Antibody Fv variants against YaaA

The target was the bacterial S4 domain-containing protein YaaA: MTKINTDYITLGQLLKIENIVGSGGEVKLIINSLDILVNGVKENRRGRKLYPNDLIEINGQKFTIEK

The starting Fv, with its heavy chain (HC) and light chain (LC) each numbered sequentially, was: VH: QVQLVQSGAEVKKPGASVKVSCKASGYTSFYYKFNWMRQAPGQGLEWMGWILDDRGWTTYADKFQGRVTFTLDTSISTAYMELSRLRSDDTAVYYCARGKNPRTNSLDYWGQGTLVTVSS VL: DVVMTQSPLSLPVTLGQPASISCRSSQSLTSSSGDPYLHWYLQKPGQSPQLLIYLASNRASGVPDRFSGSGSGTDFTLKISRVEAEDVGVYYCMQALYVSRTFGQGTKLEIK

Predicted complex (target, then binder):
């Protein structure tokens, strides 16, 4: 469960918040090598907006967004 | 040009473990998944999981969870698959494969296969 | 897991004639960008599988243009416009949208 103070965060921001990557530059390098689903649909865009109650699956690990 | 070369055939008894190697040569880089598949005699292909060569992250098919372990030795560009508590229905050819473009999840390069025979 | 169903499972073909193989998935294979995450492989007798078609319709490097792929969502087709002797083998579809990849059962193409 990932808590946010905004209306949304991006997929790239989630990867950083969850310590999957260390930096935004690292996101660009690795994002296409991750198996990412957003609400059951494959996603590779680091700018994909994630809203409260979205379900994100990264390499089989599940994350939810909570405001 | 990427080539994947696997270790040789193995004969094992039930209850043993086997470790198959997959050495990548030619151009290689981080950020590629090494996938493992198997094919029992006369049967189709079965995906076992993958390991990501950047950080050693793993994903295992549910059927093999708890019995299979993938590892990497990046210093020699070699991925390993270890399957434990072998039984006769684990007799198969085991393949490693990886993609050319990680975005597609396609398996562009395949090893030659490793026959593992499990018999008493 | 996503179930991949191929038909036919056995496909005898006369040399020079067309061939068509169907693959159906239990769930849509469309990504957020609209790409279909369905790939086709050929395993020739005694060989490792080789990639033929990726993302439903793109030929892999070195694959002859007599091979074509089509489809979207849950229904996909591989076509060979004129079968040659070197096309003999088992054809597999594979979905790669979901974390657990799954293959179809395979279609054995033979020259009759």
């Amino acid at each position: 469960m990932t808590k946010i103070n905004t209306d949304y965060i991006t997929l790239g921001q989630l990867l950083k918040i969850e310590n999957i990557v260390g930096s935004g530059g690292e996101v660009k390098l690795i994002i296409n090598s991750l198996d990412i689903l957003v609400n059951g649909v494959k996603e590779n865009r680091r700018g994909r907006k994630l809203y409260p109650n979205d379900l994100i699956e990264i390499n089989g690990q599940k994350f939810t967004i909570e405001k | 040009q990427v080539q994947l070369v696997q270790s040789g055939a193995e004969v094992k008894k039930p209850g043993a473990s086997v470790k198959v190697s997959c050495k990548a040569s030619g151009y290689t880089s981080f950020y590629y998944k090494f996938n493992w598949m198997r094919q029992a005699p006369g049967q189709g292909l079965e995906w076992m999981g993958w390991i990501l060569d950047d950080r050693g992250w793993t994903t295992y098919a549910d059927k093999f969870q708890g019995r299979v372990t993938f590892t990497l030795d990046t210093s020699i560009s070699t991925a390993y698959m270890e399957l434990s508590r072998l039984r006769s229905d684990d007799t198969a050819v085991y393949y490693c494969a990886r993609g050319k473009n990680p975005r597609t999840n396609s398996l562009d390069y395949w090893g030659q296969g490793t026959l593992v025979t499990v018999s008493s | 897991d996503v179930v991949m169903t191929q038909s036919p499972l056995s496909l005898p073909v006369t040399l020079g004639q067309p061939a068509s193989i169907s693959c159906r998935s239990s769930q849509s294979l469309t990504s957020s960008s609209g790409d279909p995450y369905l790939h086709w492989y050929l395993q020739k007798p005694g060989q490792s599988p080789q990639l033929l078609i990726y993302l439903a319709s793109n030929r892999a490097s070195g694959v002859p243009d007599r091979f074509s792929g089509s489809g979207s969502g849950t229904d996909f087709t591989l076509k060979i416009s004129r079968v040659e002797a070197e096309d003999v083998g088992v054809y597999y579809c594979m979905q790669a949208l979901y974390v657990s990849r799954t293959f179809g059962q395979g279609t054995k193409l033979e020259i009759k």

All structures were modeled, so every effect on binding is a prediction rather than a measurement.

The first mutant changed HC Asp54 to Phe in CDR-H2, and the predicted effect was strongly positive. Asp had made no steady target contact, whereas Phe packed against the target's helical Ile30, a contact that HC Trp57 gave up. Covering this nonpolar side chain with a ring probably explained the gain. The mutant became the baseline.

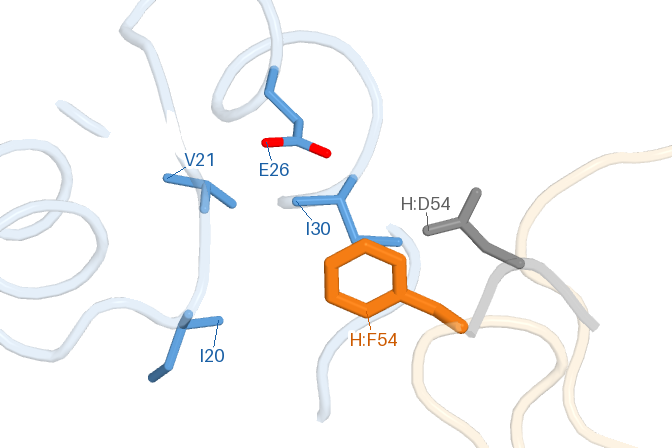
HC Asp54 to Phe, with the old side chain gray, the new one orange, and target Ile20, Val21, Glu26 and Ile30 blue. Throughout, dashed lines are the polar contacts of just the one model drawn; a bond that most other predictions lack is treated as absent in the text.

HC Arg103 to Lys, in CDR-H3, was predicted to be tolerated, with essentially no change. Both long, positive side chains rested against target Asn32, suggesting that this contact did not need the guanidinium group. The baseline kept Arg.

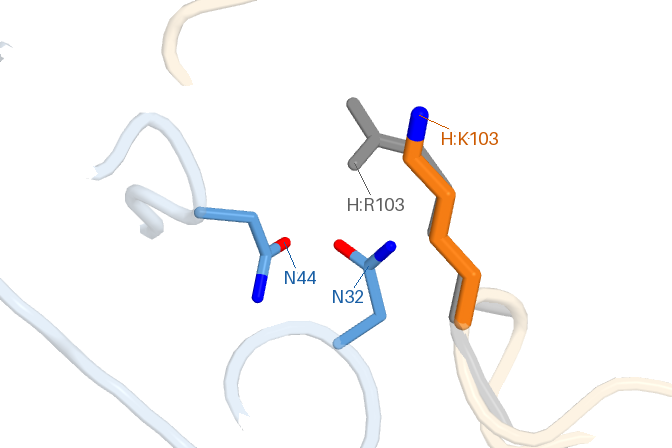
HC Arg103 to Lys beside target Asn32 and Asn44.

Changing HC Trp57 to Arg in CDR-H2 was predicted to weaken binding. Trp had lain against target Ile20 and Asn59. Arg still touched Ile20 and hydrogen-bonded to its backbone, but lost Asn59, while LC Val99 picked up target Gly60. The broad indole seemed better suited to bridging the two target loops, and it was retained.

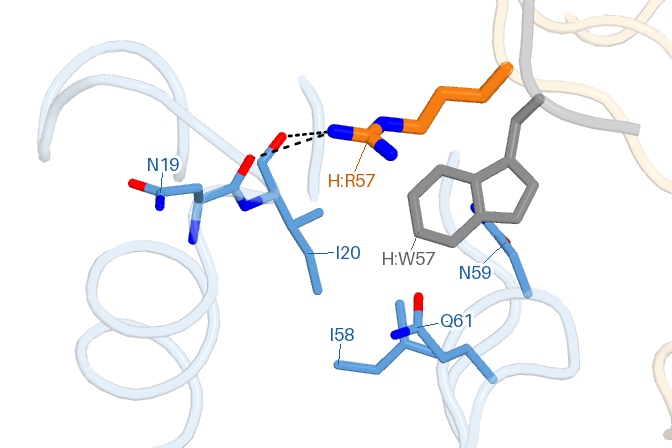
HC Trp57 to Arg with target Asn19, Ile20, Ile58 and Asn59.

HC Arg55 to Lys and HC Trp57 to Arg, both in CDR-H2, were together expected to reduce affinity sharply. Arg57 behaved as before. Arg55 had hydrogen-bonded to the backbone of target Asn19 and Ile20, but Lys only grazed that loop. Since the pair fared worse than Arg57 alone, the guanidinium at position 55, with its several hydrogen-bond donors, probably mattered. Neither substitution was kept.

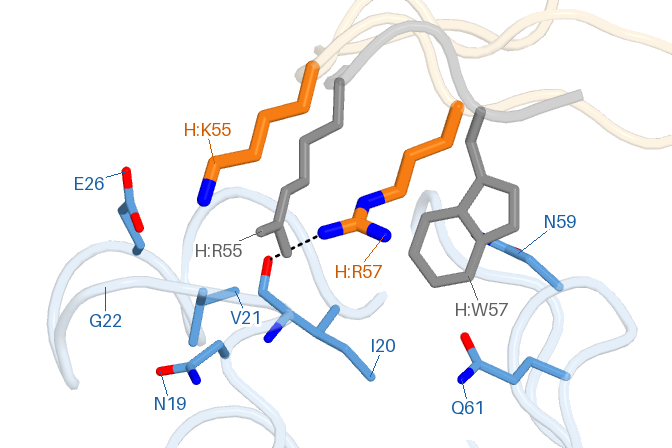
HC Arg55 to Lys and Trp57 to Arg near target Asn19, Ile20, Glu26 and Asn59.

Pairing HC Trp57 to Arg with HC Lys100 to Ser, in CDR-H3, was predicted to be very damaging. Arg57 again traded target Asn59 for a backbone hydrogen bond to Ile20. Neither Lys nor Ser at position 100 made steady contact with the target, so direct contacts did not explain the extra penalty. Lys100 may have supported the shape of its loop. The baseline stood.

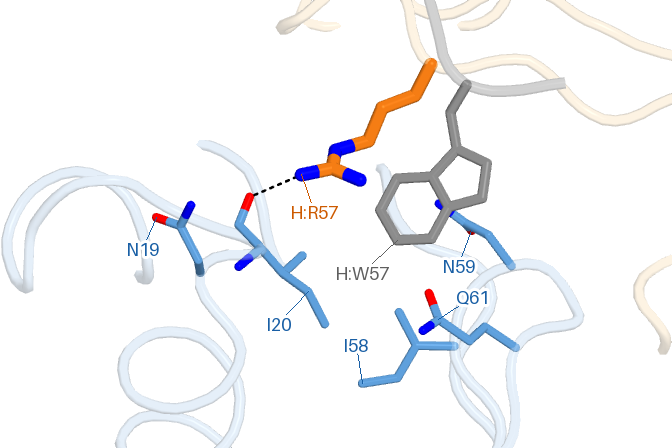
HC Trp57 to Arg in the double mutant, with target Ile20, Ile58 and Asn59.

The mutant combining HC Arg103 to Tyr with LC Thr30 to Leu, in CDR-L1, was predicted to improve binding. Tyr kept the contact with target Asn32 and also reached Asn44, plausibly because a flat ring offers a broad surface to amide groups. LC residue 30 only brushed target Val41 in either form. The contacts pointed toward Tyr, but neither substitution was tested alone. Both entered the baseline.

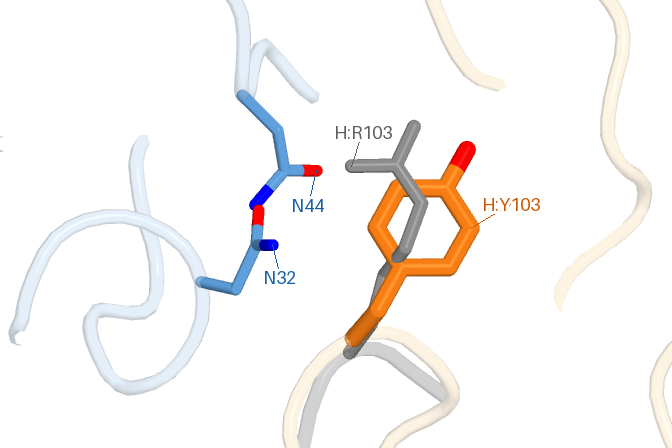
HC Arg103 to Tyr beside target Asn32 and Asn44.

For LC Tyr37 to Arg, in CDR-L1, the predicted effect was negative. Both residues packed against target Lys42, but Arg placed a positive charge beside another, which was probably repulsive. LC Leu97 gained contact with target Leu37, and LC Val99 lost contact with target Asp35. Tyr stayed.

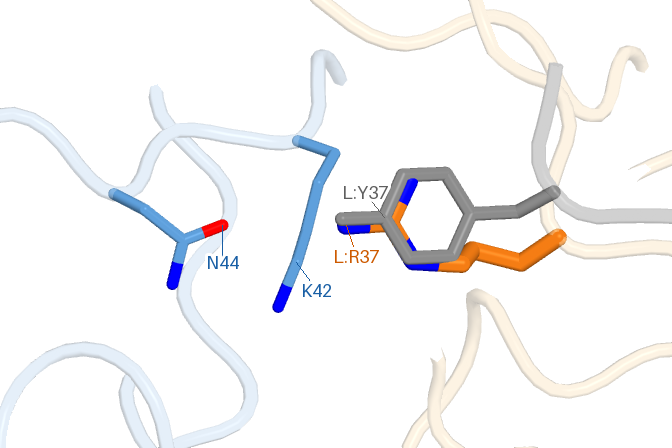
LC Tyr37 to Arg with target Lys42 and Asn44.

HC Phe54 to Met together with HC Trp57 to Gln was predicted to impair binding severely. Met still touched target Ile30 and Gln hydrogen-bonded to target Asn59, but neither covered Ile20 as the rings had. HC Tyr31 also lost target Leu29. Reduced nonpolar packing was the likely cause, though the cost could not be divided between the substitutions. Both were dropped.

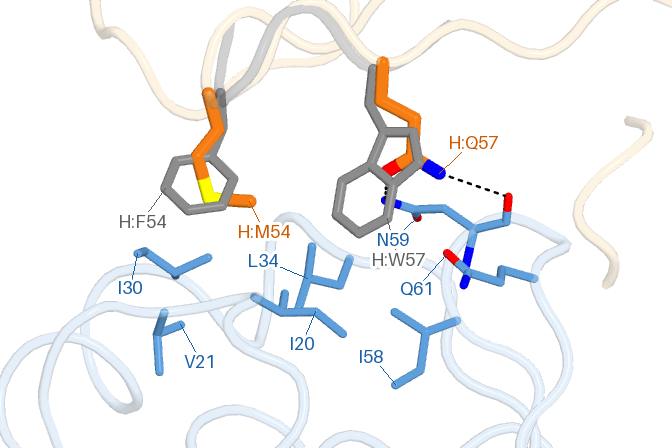
HC Phe54 to Met and Trp57 to Gln among target Ile20, Ile30, Leu34 and Asn59.

HC Pro102 to Thr in CDR-H3, made with LC Val99 to Lys in CDR-L3, had a strongly negative predicted effect. Pro had sat against target Ser33, whereas Thr met Asn32, which HC Tyr103 no longer touched. Lys scarcely reached target Asp35 and Asn59, where Val had packed. Asp35 also lost its hydrogen bond from HC Asn105, though it gained one from HC Trp50. Rigid Pro and compact Val may have fitted this area better, and both were retained.

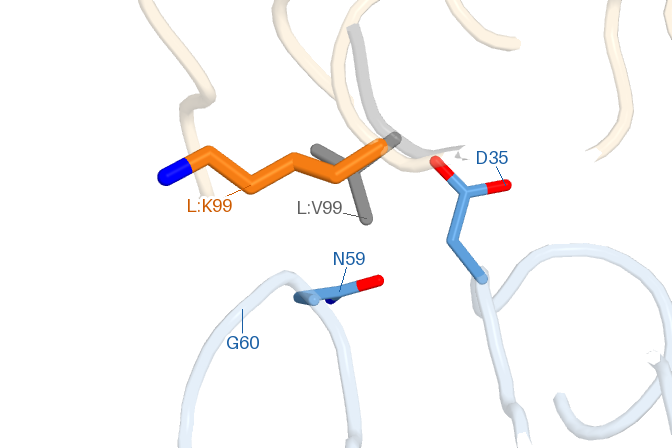
LC Val99 to Lys near target Asp35, Asn59 and Gly60.

The single substitution HC Lys33 to Met, in CDR-H1, was expected to reduce affinity greatly. Lys had formed a salt bridge with target Asp35 and a hydrogen bond to the backbone of target Ser33. Met is similar in size but lacks the charged amine behind both interactions. The mutant could not be placed reliably on the target, so its contacts were unknown, but the amine appeared central to the interface. Lys was kept.

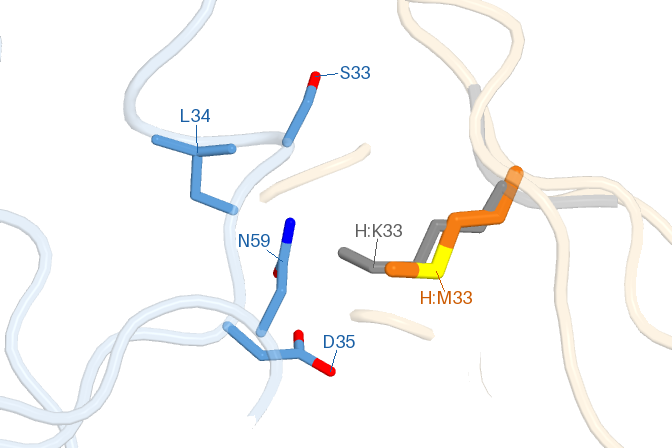
HC Lys33 to Met, overlaid on the baseline pose, with target Ser33, Leu34, Asp35 and Asn59.

Two CDR-H3 substitutions, HC Tyr103 to Ser and HC Asn105 to Tyr, were jointly predicted to weaken binding substantially. Ser held target Asn32 but lost Asn44. Tyr105 packed against target Asp35 and Lys42 and hydrogen-bonded to Lys42 and the Leu34 backbone, but gave up the bond that Asn had made to Asp35. The new contacts apparently could not make up for one or both losses, and the mutant was set aside.

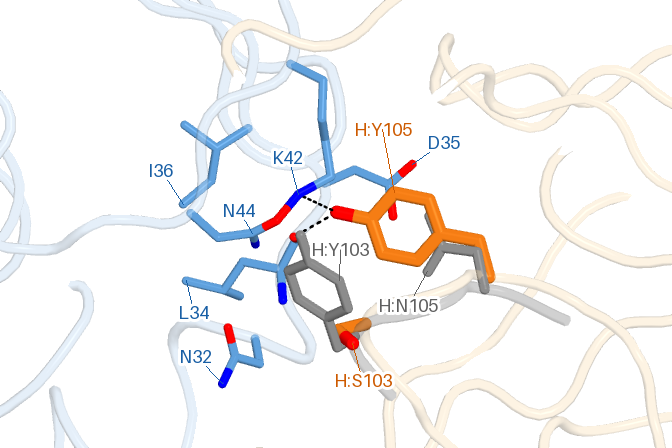
HC Tyr103 to Ser and Asn105 to Tyr with target Asn32, Leu34, Asp35, Lys42 and Asn44.

HC Phe54 to Tyr plus LC Tyr37 to Phe was predicted to be tolerated, without a clear gain or loss. Tyr54 kept target Ile30 and hydrogen-bonded to Glu26 but left Ile20, and HC Tyr31 lost target Leu29. Phe37 still lay against target Lys42. The rings seemed to matter more than the hydroxyls, although opposing effects could have cancelled. The baseline was unchanged.

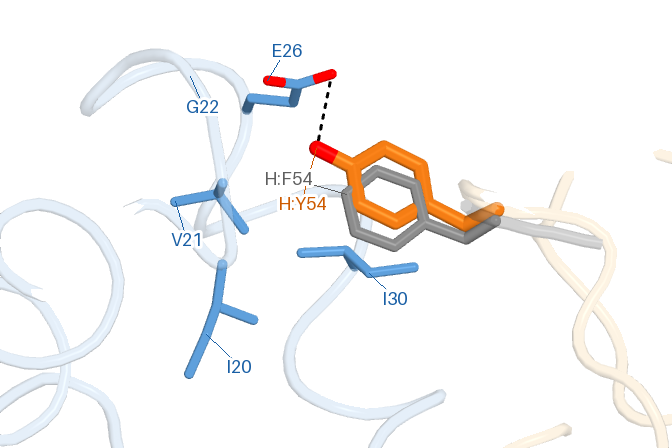
HC Phe54 to Tyr near target Ile20, Glu26 and Ile30.

In CDR-L3, LC Leu97 to Tyr was predicted to be advantageous. Leu had packed only against target Lys42. Tyr also reached Leu37 and Val41 and hydrogen-bonded to the backbone of Gly40 and Lys42. A ring with a polar tip appeared to suit this mix of nonpolar surface and exposed backbone, even though HC Arg55 lost its bond to target Asn19. The substitution was carried forward.

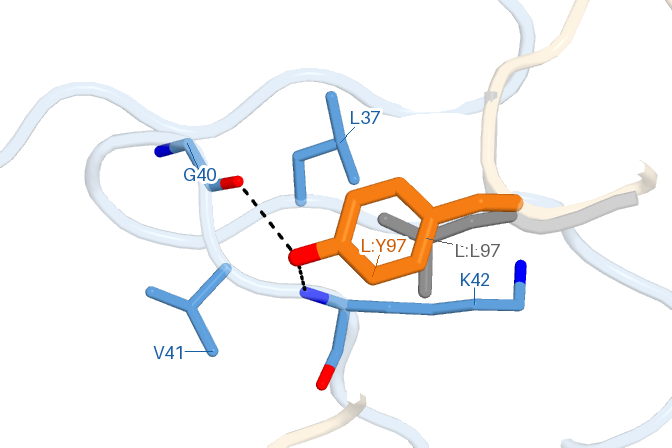
LC Leu97 to Tyr with target Leu37, Gly40, Val41 and Lys42.

When LC Ser31 to Gln, in CDR-L1, was combined with LC Tyr97 to Thr, the predicted effect was strongly negative. Gln touched target Lys42 as Ser had, but the short Thr lost the ring's packing and both backbone hydrogen bonds. HC Tyr103 and LC Val99 also lost target Asn44 and Asp35, respectively. Position 97 was the more obvious explanation, though Gln could have contributed. Neither was adopted.

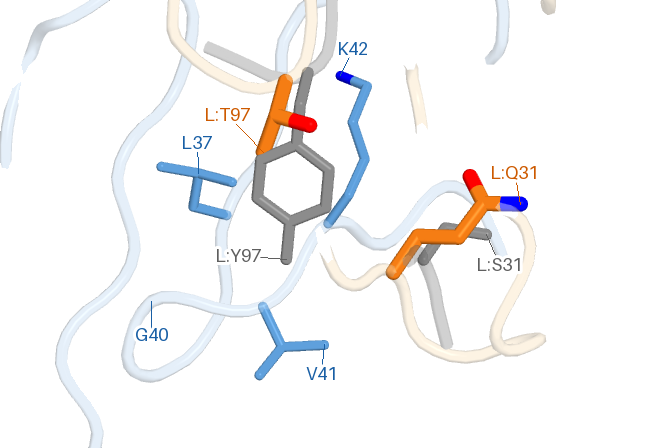
LC Ser31 to Gln and Tyr97 to Thr beside target Leu37, Gly40, Val41 and Lys42.

LC Tyr37 to Asn was predicted to impair binding. Asn still contacted target Lys42, while LC Val99 lost target Asp35 and HC Arg55 regained its bond to target Asn19. Charge repulsion could not explain this result. Alongside the Arg and Phe mutants, it suggested that an aromatic face best supported the lysine's long side chain. Tyr remained in the baseline.

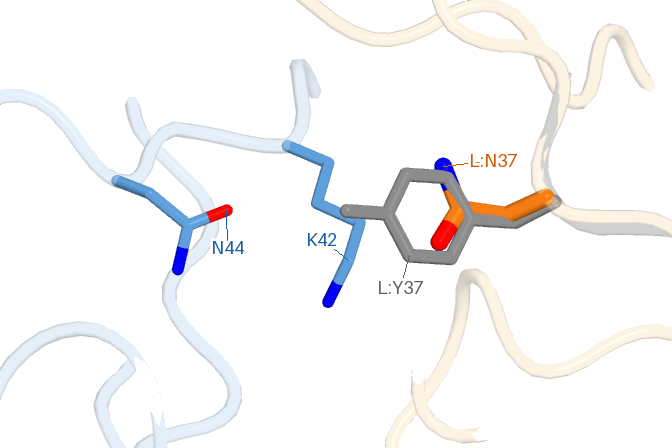
LC Tyr37 to Asn with target Lys42 and Asn44.

Changing LC Ser31 to Tyr was expected to reduce affinity by a large margin. Tyr kept the contact with target Lys42 and added a hydrogen bond to the Asn44 backbone, and HC Thr59 gained one to the backbone of target Asn59. However, neighboring LC Ser32 lost both its bonds to the Lys42 backbone, and HC Tyr103 lost Asn44. The bulky ring probably disturbed the close fit of CDR-L1. Ser was retained.

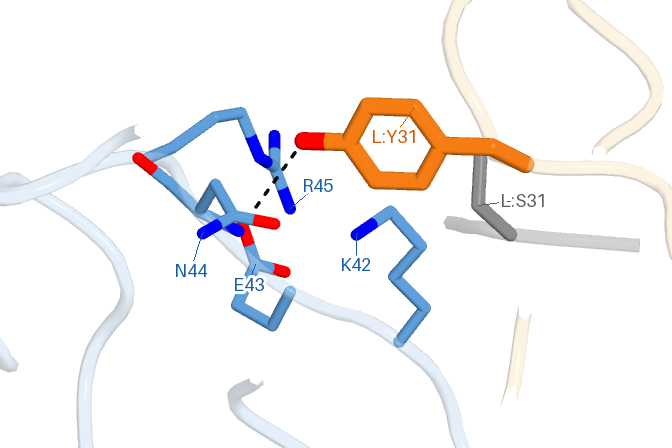
LC Ser31 to Tyr near target Lys42, Glu43, Asn44 and Arg45.

The best design carried HC Asp54 to Phe, HC Arg103 to Tyr, LC Thr30 to Leu and LC Leu97 to Tyr. Together these were predicted to strengthen binding greatly over the start, and the interface was modeled with confidence. Its sequence was: VH: QVQLVQSGAEVKKPGASVKVSCKASGYTSFYYKFNWMRQAPGQGLEWMGWILDFRGWTTYADKFQGRVTFTLDTSISTAYMELSRLRSDDTAVYYCARGKNPYTNSLDYWGQGTLVTVSS VL: DVVMTQSPLSLPVTLGQPASISCRSSQSLLSSSGDPYLHWYLQKPGQSPQLLIYLASNRASGVPDRFSGSGSGTDFTLKISRVEAEDVGVYYCMQAYYVSRTFGQGTKLEIK

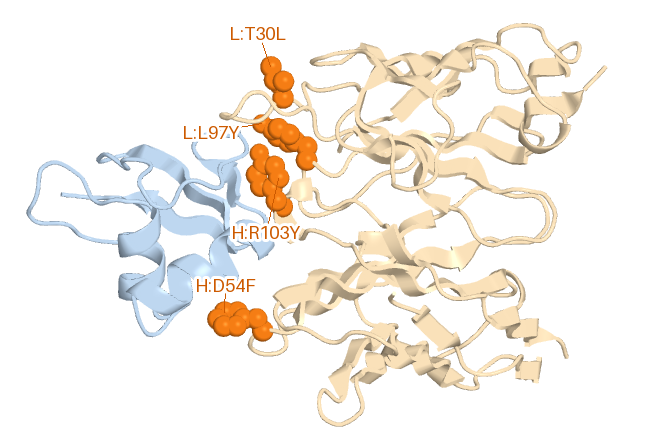
The final complex, with the target pale blue, the Fv pale orange, and side chains that differ from the start as orange spheres.

Overall, the predictions favored a charged, polar center around target Asp35, with salt bridges from HC Lys33 and LC Arg101, a hydrogen bond from HC Asn105, and compact LC Val99 alongside. Of these, only Lys33 was tested alone. Around that center they favored aromatic side chains: HC Phe54 and Trp57 over target Ile20, Ile30 and Asn59, LC Tyr97 along target Leu37 and Gly40 to Lys42, a ring at LC position 37 against Lys42, and probably HC Tyr103 across target Asn32 and Asn44.

They also favored preserving hydrogen bonds to the target's loop backbones, with Arg at HC position 55 and a small residue at LC position 31 that left LC Ser32 in place. The changes to avoid were removing the charge of HC Lys33, adding positive charge beside target Lys42, replacing interface rings with smaller or flexible side chains, and crowding CDR-L1. Even HC Lys100, with no steady target contact, appeared worth keeping.